# Editing a minibinder against a Sphingobium protein

The target is the limonene-1,2-epoxide hydrolase domain-containing protein from Sphingobium.

Target sequence: MTFPPDGVPIPPSKSNGYLSAGQKGTAPRHDARATEKQGGDMPGPLDEALAFFRESGGSRDDMLSAMERRFTADTRWENVGVATTVGFDEAKQFVEGFLGRIPFERCEVVIHHAAAAGHVVLTERSDIFYGPDGQEMLSLRLMGALEMDGPHIVAWRDYFDTSGF

Starting binder: SEEEERAKEEERVVFQILAALFLLAEKIKNKLLKDPSVTKEDLEEMIAEMRRRIYKKINKNRSKLTPKAIKYLEERLEYYKKKLREVYEKR

Every structure and binding effect here is computed, not measured.

## p.Phe15Ile and p.Glu75Tyr

We begin with p.Phe15Ile in the binder's first helix and p.Glu75Tyr in its third, a pair predicted to weaken binding greatly. Phe15 originally nestles against the target's hydrophobic Leu99, Ile102, Met137 and Leu138, while Glu75 has no regular partner. The candidate cannot be placed reliably, perhaps because isoleucine cannot fill the ring's space, though either edit could be responsible.

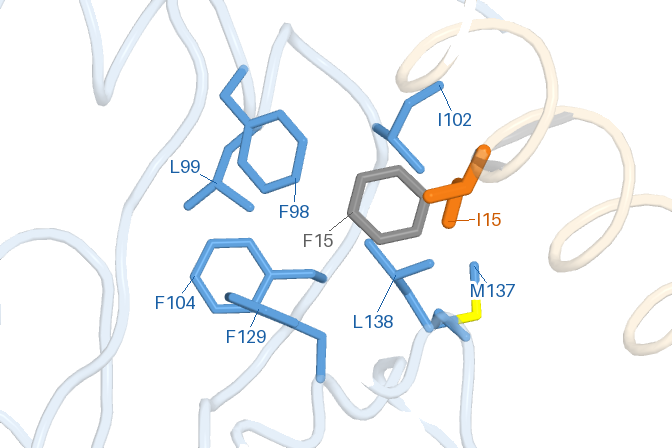
The p.Phe15Ile edit is laid onto the earlier pose, with the old side chain gray, the new one orange, and target residues including Leu99, Ile102 and Met137 blue. Throughout, dashed lines are the polar contacts of just the one model drawn; a bond that most other predictions lack is treated as absent in the text.

## p.Phe15Met and p.Leu24Tyr

Back on the starting design, we try p.Phe15Met and p.Leu24Tyr, and the modelled interface deteriorates sharply. Methionine keeps most of the ring's neighbours but misses target Leu99. Farther along the first helix, Tyr24 gives up leucine's contact with target Phe165, and hydrogen bonds to that end of the target rearrange. Either hydrophobic loss could matter.

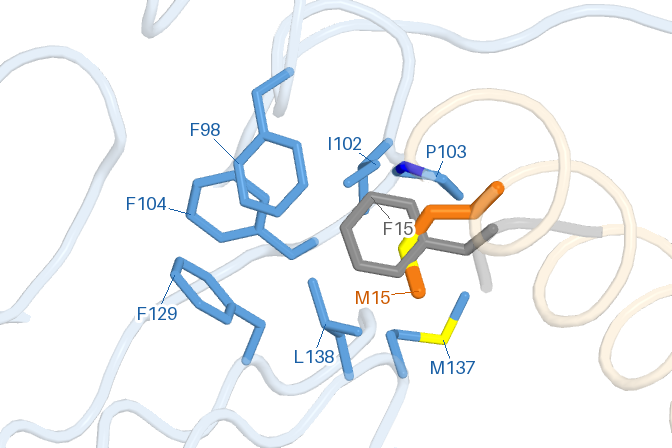
Here p.Phe15Met appears among target Ile102, Met137 and Leu138.

## p.Lys8Glu and p.Tyr72His

The pair p.Lys8Glu and p.Tyr72His is predicted to be tolerated. Early in the first helix, Lys8 rests against target Asp133. Glutamate brings a like charge close to it but also reaches target Gln135, which may offset the repulsion. Neither side chain at position 72, in the third helix, engages the target. We keep the starting design.

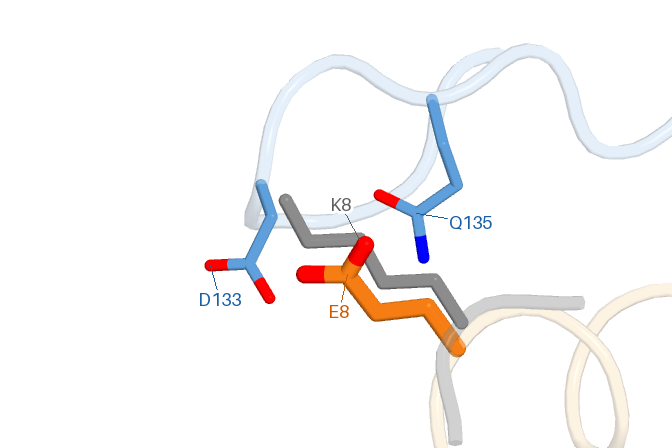
Target Asp133 and Gln135 are drawn beside p.Lys8Glu.

## p.Asn30Trp and p.Arg76Glu

Combining p.Asn30Trp with p.Arg76Glu is predicted to strengthen binding. Late in the first helix, Asn30 meets only target Ala83, whereas tryptophan's broad ring also covers Thr85 and Glu90. In the third helix, Glu76 forms a salt bridge with target Arg101, where arginine had no lasting contact. The binder shifts, and its Phe15 trades target Leu99 for Pro103 and Phe129.

Wider coverage and complementary charge are both plausible contributors, and we cannot separate them. This becomes the best design so far, and both edits carry forward.

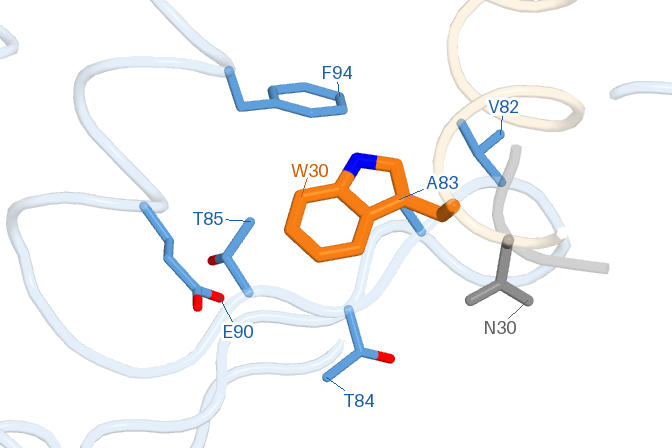
We see p.Asn30Trp with target Ala83, Thr85 and Glu90.

## p.Glu9Arg and p.Lys27Tyr

Adding p.Glu9Arg and p.Lys27Tyr to the first helix is expected to hurt. Position 9 stays out of contact. Lys27 only grazes target Gly81 and Val82, while tyrosine leans on Phe3, Pro4 and Val82. As the pose moves, binder Leu23, Leu24 and Arg53 lose interactions with target Phe165, which may cost more than the new contacts return.

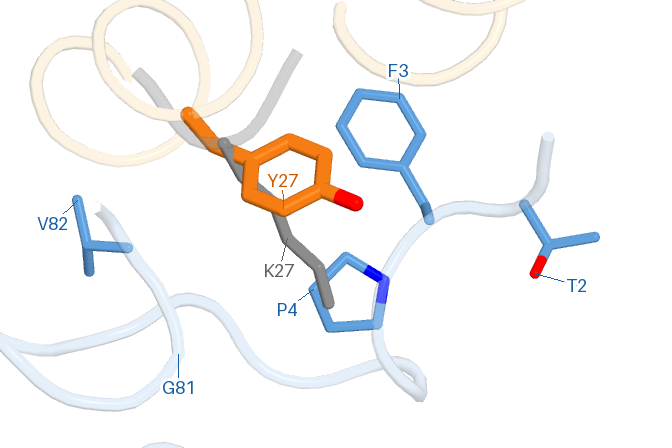
This view shows p.Lys27Tyr with target Phe3, Pro4, Gly81 and Val82.

## p.Arg12Gln and p.Phe15Ser

With p.Arg12Gln and p.Phe15Ser, the modelled interface deteriorates. Position 12, in the first helix, stays against target Met137 and gains a hydrogen bond to the Glu136 backbone. But small, polar Ser15 retains only Met137 from the target's hydrophobic cluster, and binder Gln16 loses its hydrogen bond there. The missing ring is the likelier cause.

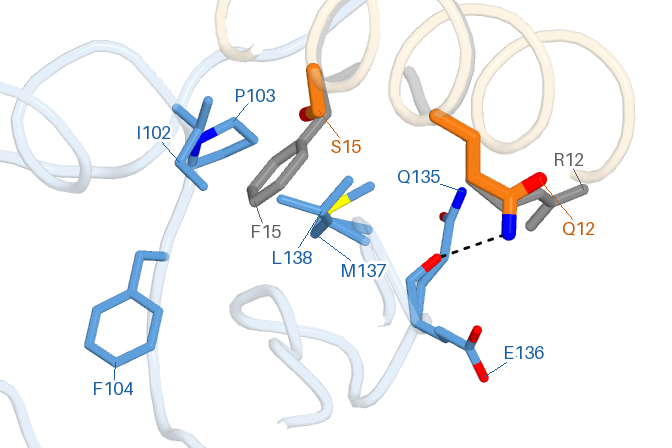
Both p.Phe15Ser and p.Arg12Gln appear with target Ile102, Glu136, Met137 and Leu138.

## p.Glu11Val and p.Arg12Trp

The neighbouring edits p.Glu11Val and p.Arg12Trp are predicted to be very damaging. Valine cannot reproduce Glu11's hydrogen bond to target Gln135, and tryptophan, for all its bulk, simply touches target Met137 as arginine did. The binder moves, taking Phe15 off target Phe104. The lost bond and the displacement may both contribute.

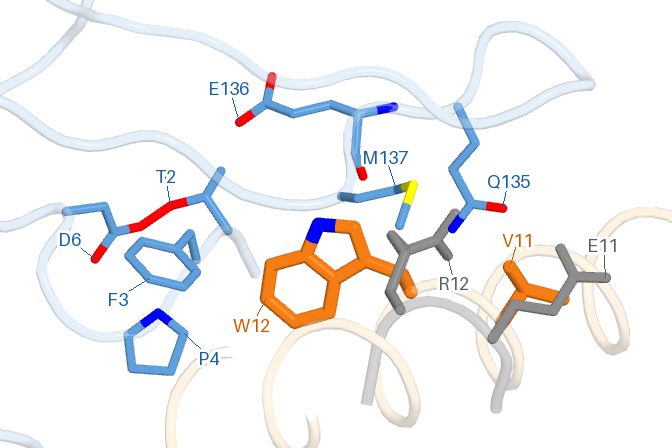
Target Gln135, Glu136 and Met137 accompany p.Arg12Trp and p.Glu11Val.

## p.Glu10Arg and p.Leu18Ala

Next come p.Glu10Arg and p.Leu18Ala, both in the first helix, and together they are expected to neither help nor hurt. Position 10 has no steady partner either way. Alanine still reaches the leucine's neighbour, target Ile102, suggesting that a large side chain is dispensable here. Neither edit is kept.

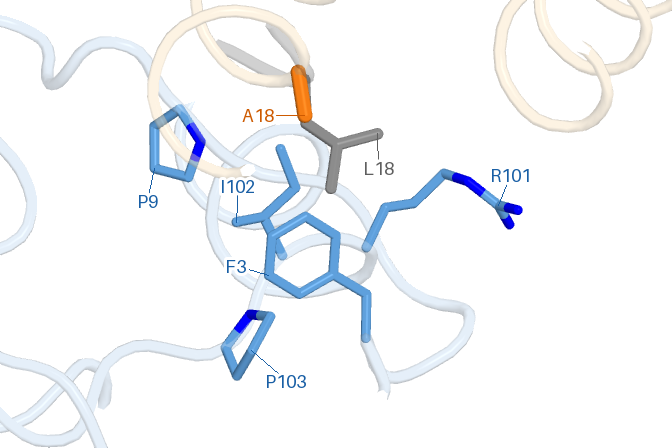
Here is p.Leu18Ala with target Arg101, Ile102 and Pro103.

## p.Glu10His and p.Glu26Ile

The candidate with p.Glu10His and p.Glu26Ile leaves predicted binding about the same. Position 10 again sits outside the interface. At position 26 of the first helix, isoleucine lies against target Phe94 just as glutamate does, so that contact seems not to need a charge. The best design so far stands.

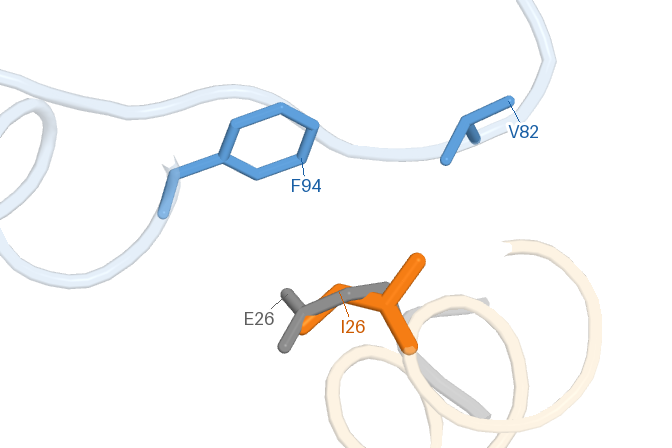
Target Val82 and Phe94 are shown with p.Glu26Ile.

## p.Glu26Ile and p.Glu76Tyr

Now p.Glu26Ile returns with p.Glu76Tyr, and the pair is predicted to weaken binding severely. No dependable bound arrangement emerges, so we cannot read new contacts. Since Ile26 appears tolerated in the previous candidate, suspicion falls on Tyr76, which lacks the charge for glutamate's salt bridge to target Arg101.

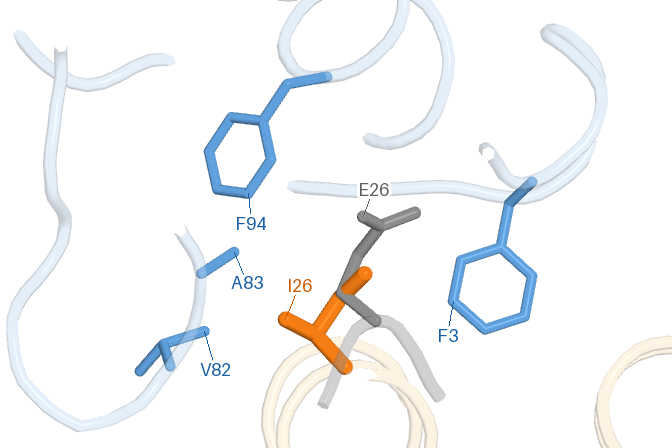
This candidate's p.Glu26Ile is drawn with target Val82, Ala83 and Phe94.

## p.Phe22Trp and p.Arg51Glu

With p.Phe22Trp and p.Arg51Glu, the modelled interface improves. In the first helix, Phe22 lies across Phe94, Gly97 and Phe98 of a target helix. Tryptophan preserves that packing and, having a ring NH to donate, adds a hydrogen bond to the Phe94 backbone. In the adjusted pose, binder Phe15 reaches target Phe98, binder Trp30 reaches Phe94, and binder Lys27 bonds to the backbone of target Gly81.

Position 51, in the second helix, makes no steady contact, so tryptophan offers the readier explanation, although it is not tested alone. Both edits join the best design so far.

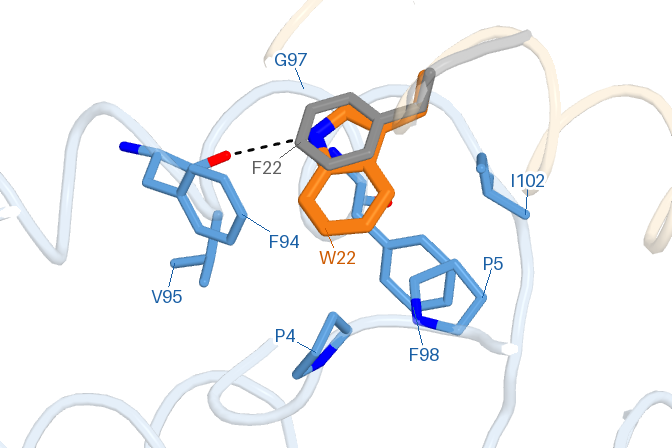
We see p.Phe22Trp beside target Phe94, Gly97 and Phe98.

## p.Ala20Val and p.Lys27Leu

On this new background, p.Ala20Val and p.Lys27Leu are expected to hurt badly. Position 20, midway along the first helix, still touches target Phe165. Leu27 stays on target Val82 but cannot make lysine's hydrogen bond to Gly81, and binder Trp22 loses its own bond too. Those losses may explain the result, though valine's extra bulk could share the blame.

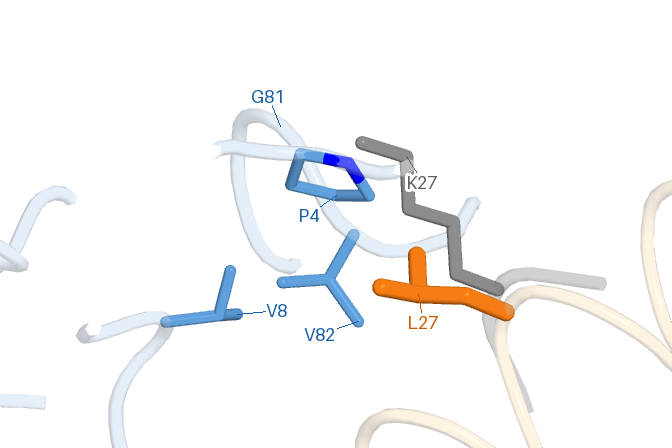
The view shows p.Lys27Leu with target Gly81 and Val82.

## p.Trp30Lys and p.Glu76Asp

Together, p.Trp30Lys and p.Glu76Asp are predicted to be highly damaging. The binder's placement becomes uncertain, so we reason from what is removed. Lysine lacks the flat face that Trp30 spreads over target Ala83, Thr85, Glu90 and Phe94. Aspartate keeps Glu76's charge but may be too short to pair well with target Arg101.

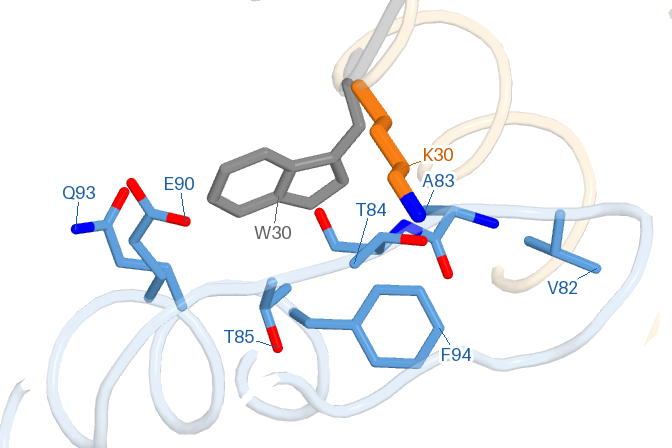
Overlaid on the earlier pose, p.Trp30Lys appears with target Ala83, Thr85, Glu90 and Phe94.

## p.Lys8Asn and p.Lys27Val

When we introduce p.Lys8Asn and p.Lys27Val, the modelled interface deteriorates markedly. Position 8 remains against target Gln135 but loses its backbone hydrogen bond to it. Val27, like leucine, keeps target Val82 without bonding to Gly81. Again binder Trp22 loses its hydrogen bond and Phe15 leaves target Phe98, suggesting that Lys27 helps seat the whole helix.

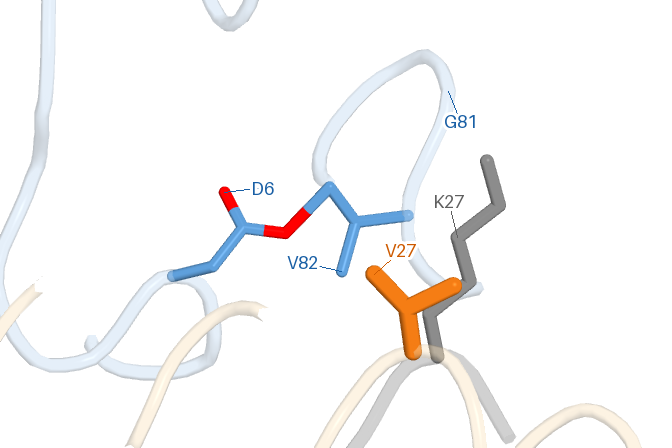
Target Asp6, Gly81 and Val82 are drawn around p.Lys27Val.

## p.Lys8Gln and p.Arg53Met

The edits p.Lys8Gln and p.Arg53Met are predicted to be tolerated, with no gain, and are not kept. In the second helix, position 53 only brushes target Phe165 with either side chain. Gln8 touches target Gln135 without the backbone hydrogen bond, so that bond looks expendable, which points toward Val27 as the previous candidate's problem.

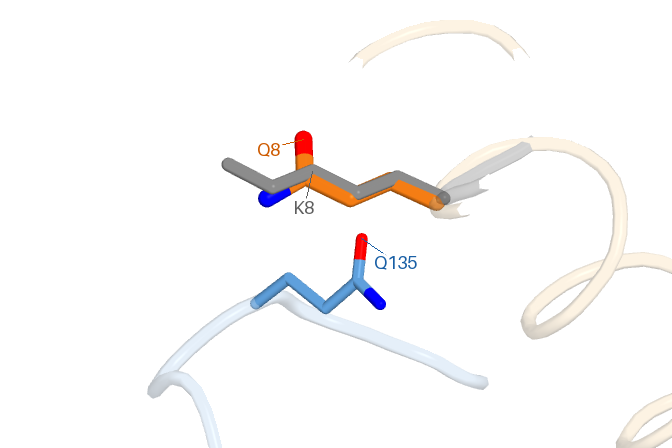
Here p.Lys8Gln sits beside target Gln135.

## p.Phe15Ala and p.Glu76Gln

Pairing p.Phe15Ala with p.Glu76Gln is predicted to weaken binding drastically. Alanine holds only Met137 of the target cluster around Phe15. Neutral Gln76 replaces the salt bridge with hydrogen bonds to target Arg101 and the Pro5 backbone. The binder shifts, and its fresh contacts apparently cannot make up for the missing ring and charge.

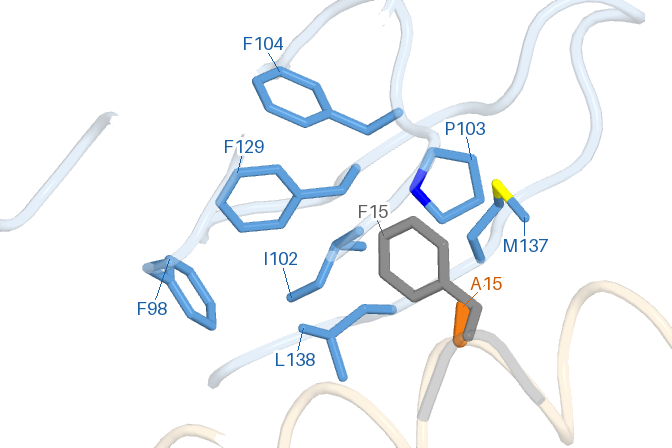
The p.Phe15Ala edit appears among target Phe98, Ile102, Phe104, Phe129 and Met137.

## p.Leu18Val and p.Leu23Asn

In the first helix, p.Leu18Val and p.Leu23Asn are expected to hurt a great deal, and the candidate has no trustworthy pose. Beforehand, Leu18 touches target Ile102, and Leu23 sits among target Val82, Phe160 and Phe165. Because position 18 accepts alanine in an earlier candidate, polar Asn23 in that oily patch is the stronger suspect, although valine also suits a helix less well.

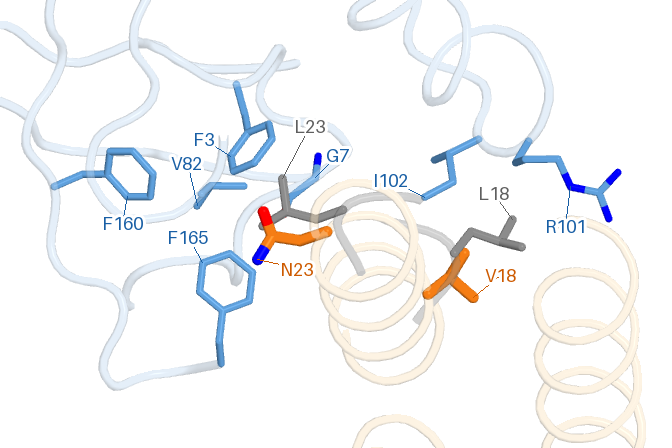
We see p.Leu23Asn and p.Leu18Val with target Val82, Ile102, Phe160 and Phe165.

## p.Glu26Val and p.Tyr80Lys

The candidate carrying p.Glu26Val and p.Tyr80Lys is predicted to be strongly damaging. Val26 keeps the contact with target Phe94. In the third helix, Tyr80 only skims target Gly97 and Arg101, but lysine puts a positive charge beside that arginine. Repulsion is a reasonable inference, though valine may contribute, and binder Phe15 also slips off target Phe98.

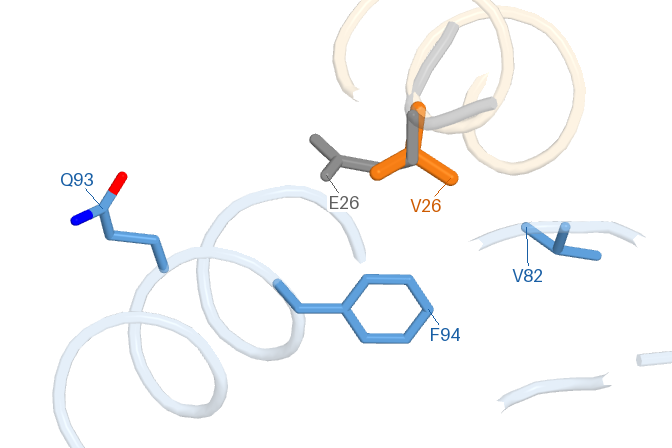
Target Val82, Gln93 and Phe94 are shown with p.Glu26Val.

## The design with p.Phe22Trp, p.Asn30Trp, p.Arg51Glu and p.Arg76Glu

The best design overall carries these four edits and is predicted to bind far better than the start, with a confidently modelled interface.

Its sequence is: SEEEERAKEEERVVFQILAALWLLAEKIKWKLLKDPSVTKEDLEEMIAEMERRIYKKINKNRSKLTPKAIKYLEEELEYYKKKLREVYEKR

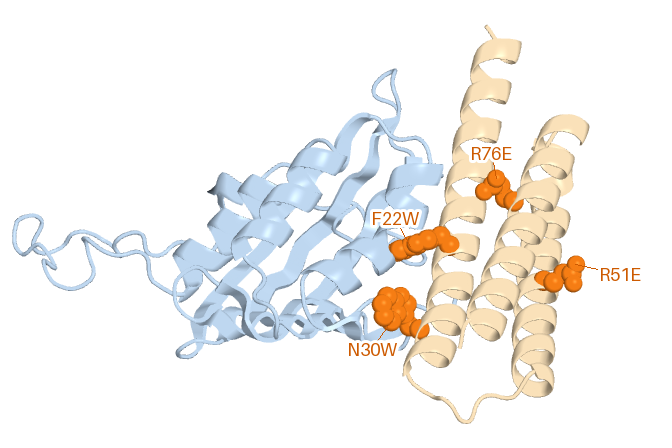
The whole complex shows the target in pale blue and the binder in pale orange, with side chains that differ from the start as orange spheres.

So what does this target want? The predictions favor a first helix with large aromatic side chains: Phe15 in the target cluster around Phe98, Ile102 and Met137, Trp22 against target Phe94 and Gly97, and Trp30 over target Ala83, Thr85 and Glu90. Between them, they favor a small Ala20 and a hydrophobic Leu23 by target Phe165.

They also favor polar side chains with reach: binder Lys27 bonding to the backbone of target Gly81, and binder Glu76 pairing with target Arg101. Binder positions 8, 10, 18, 26 and 53 appear to allow some variation.

Since the edits come in pairs, each preference is an inference. On that basis, the predictions favor designs that avoid replacing the ring at 15, putting a polar residue at 23 or a hydrophobic one at 27, shortening or neutralizing Glu76, or bringing positive charge near target Arg101.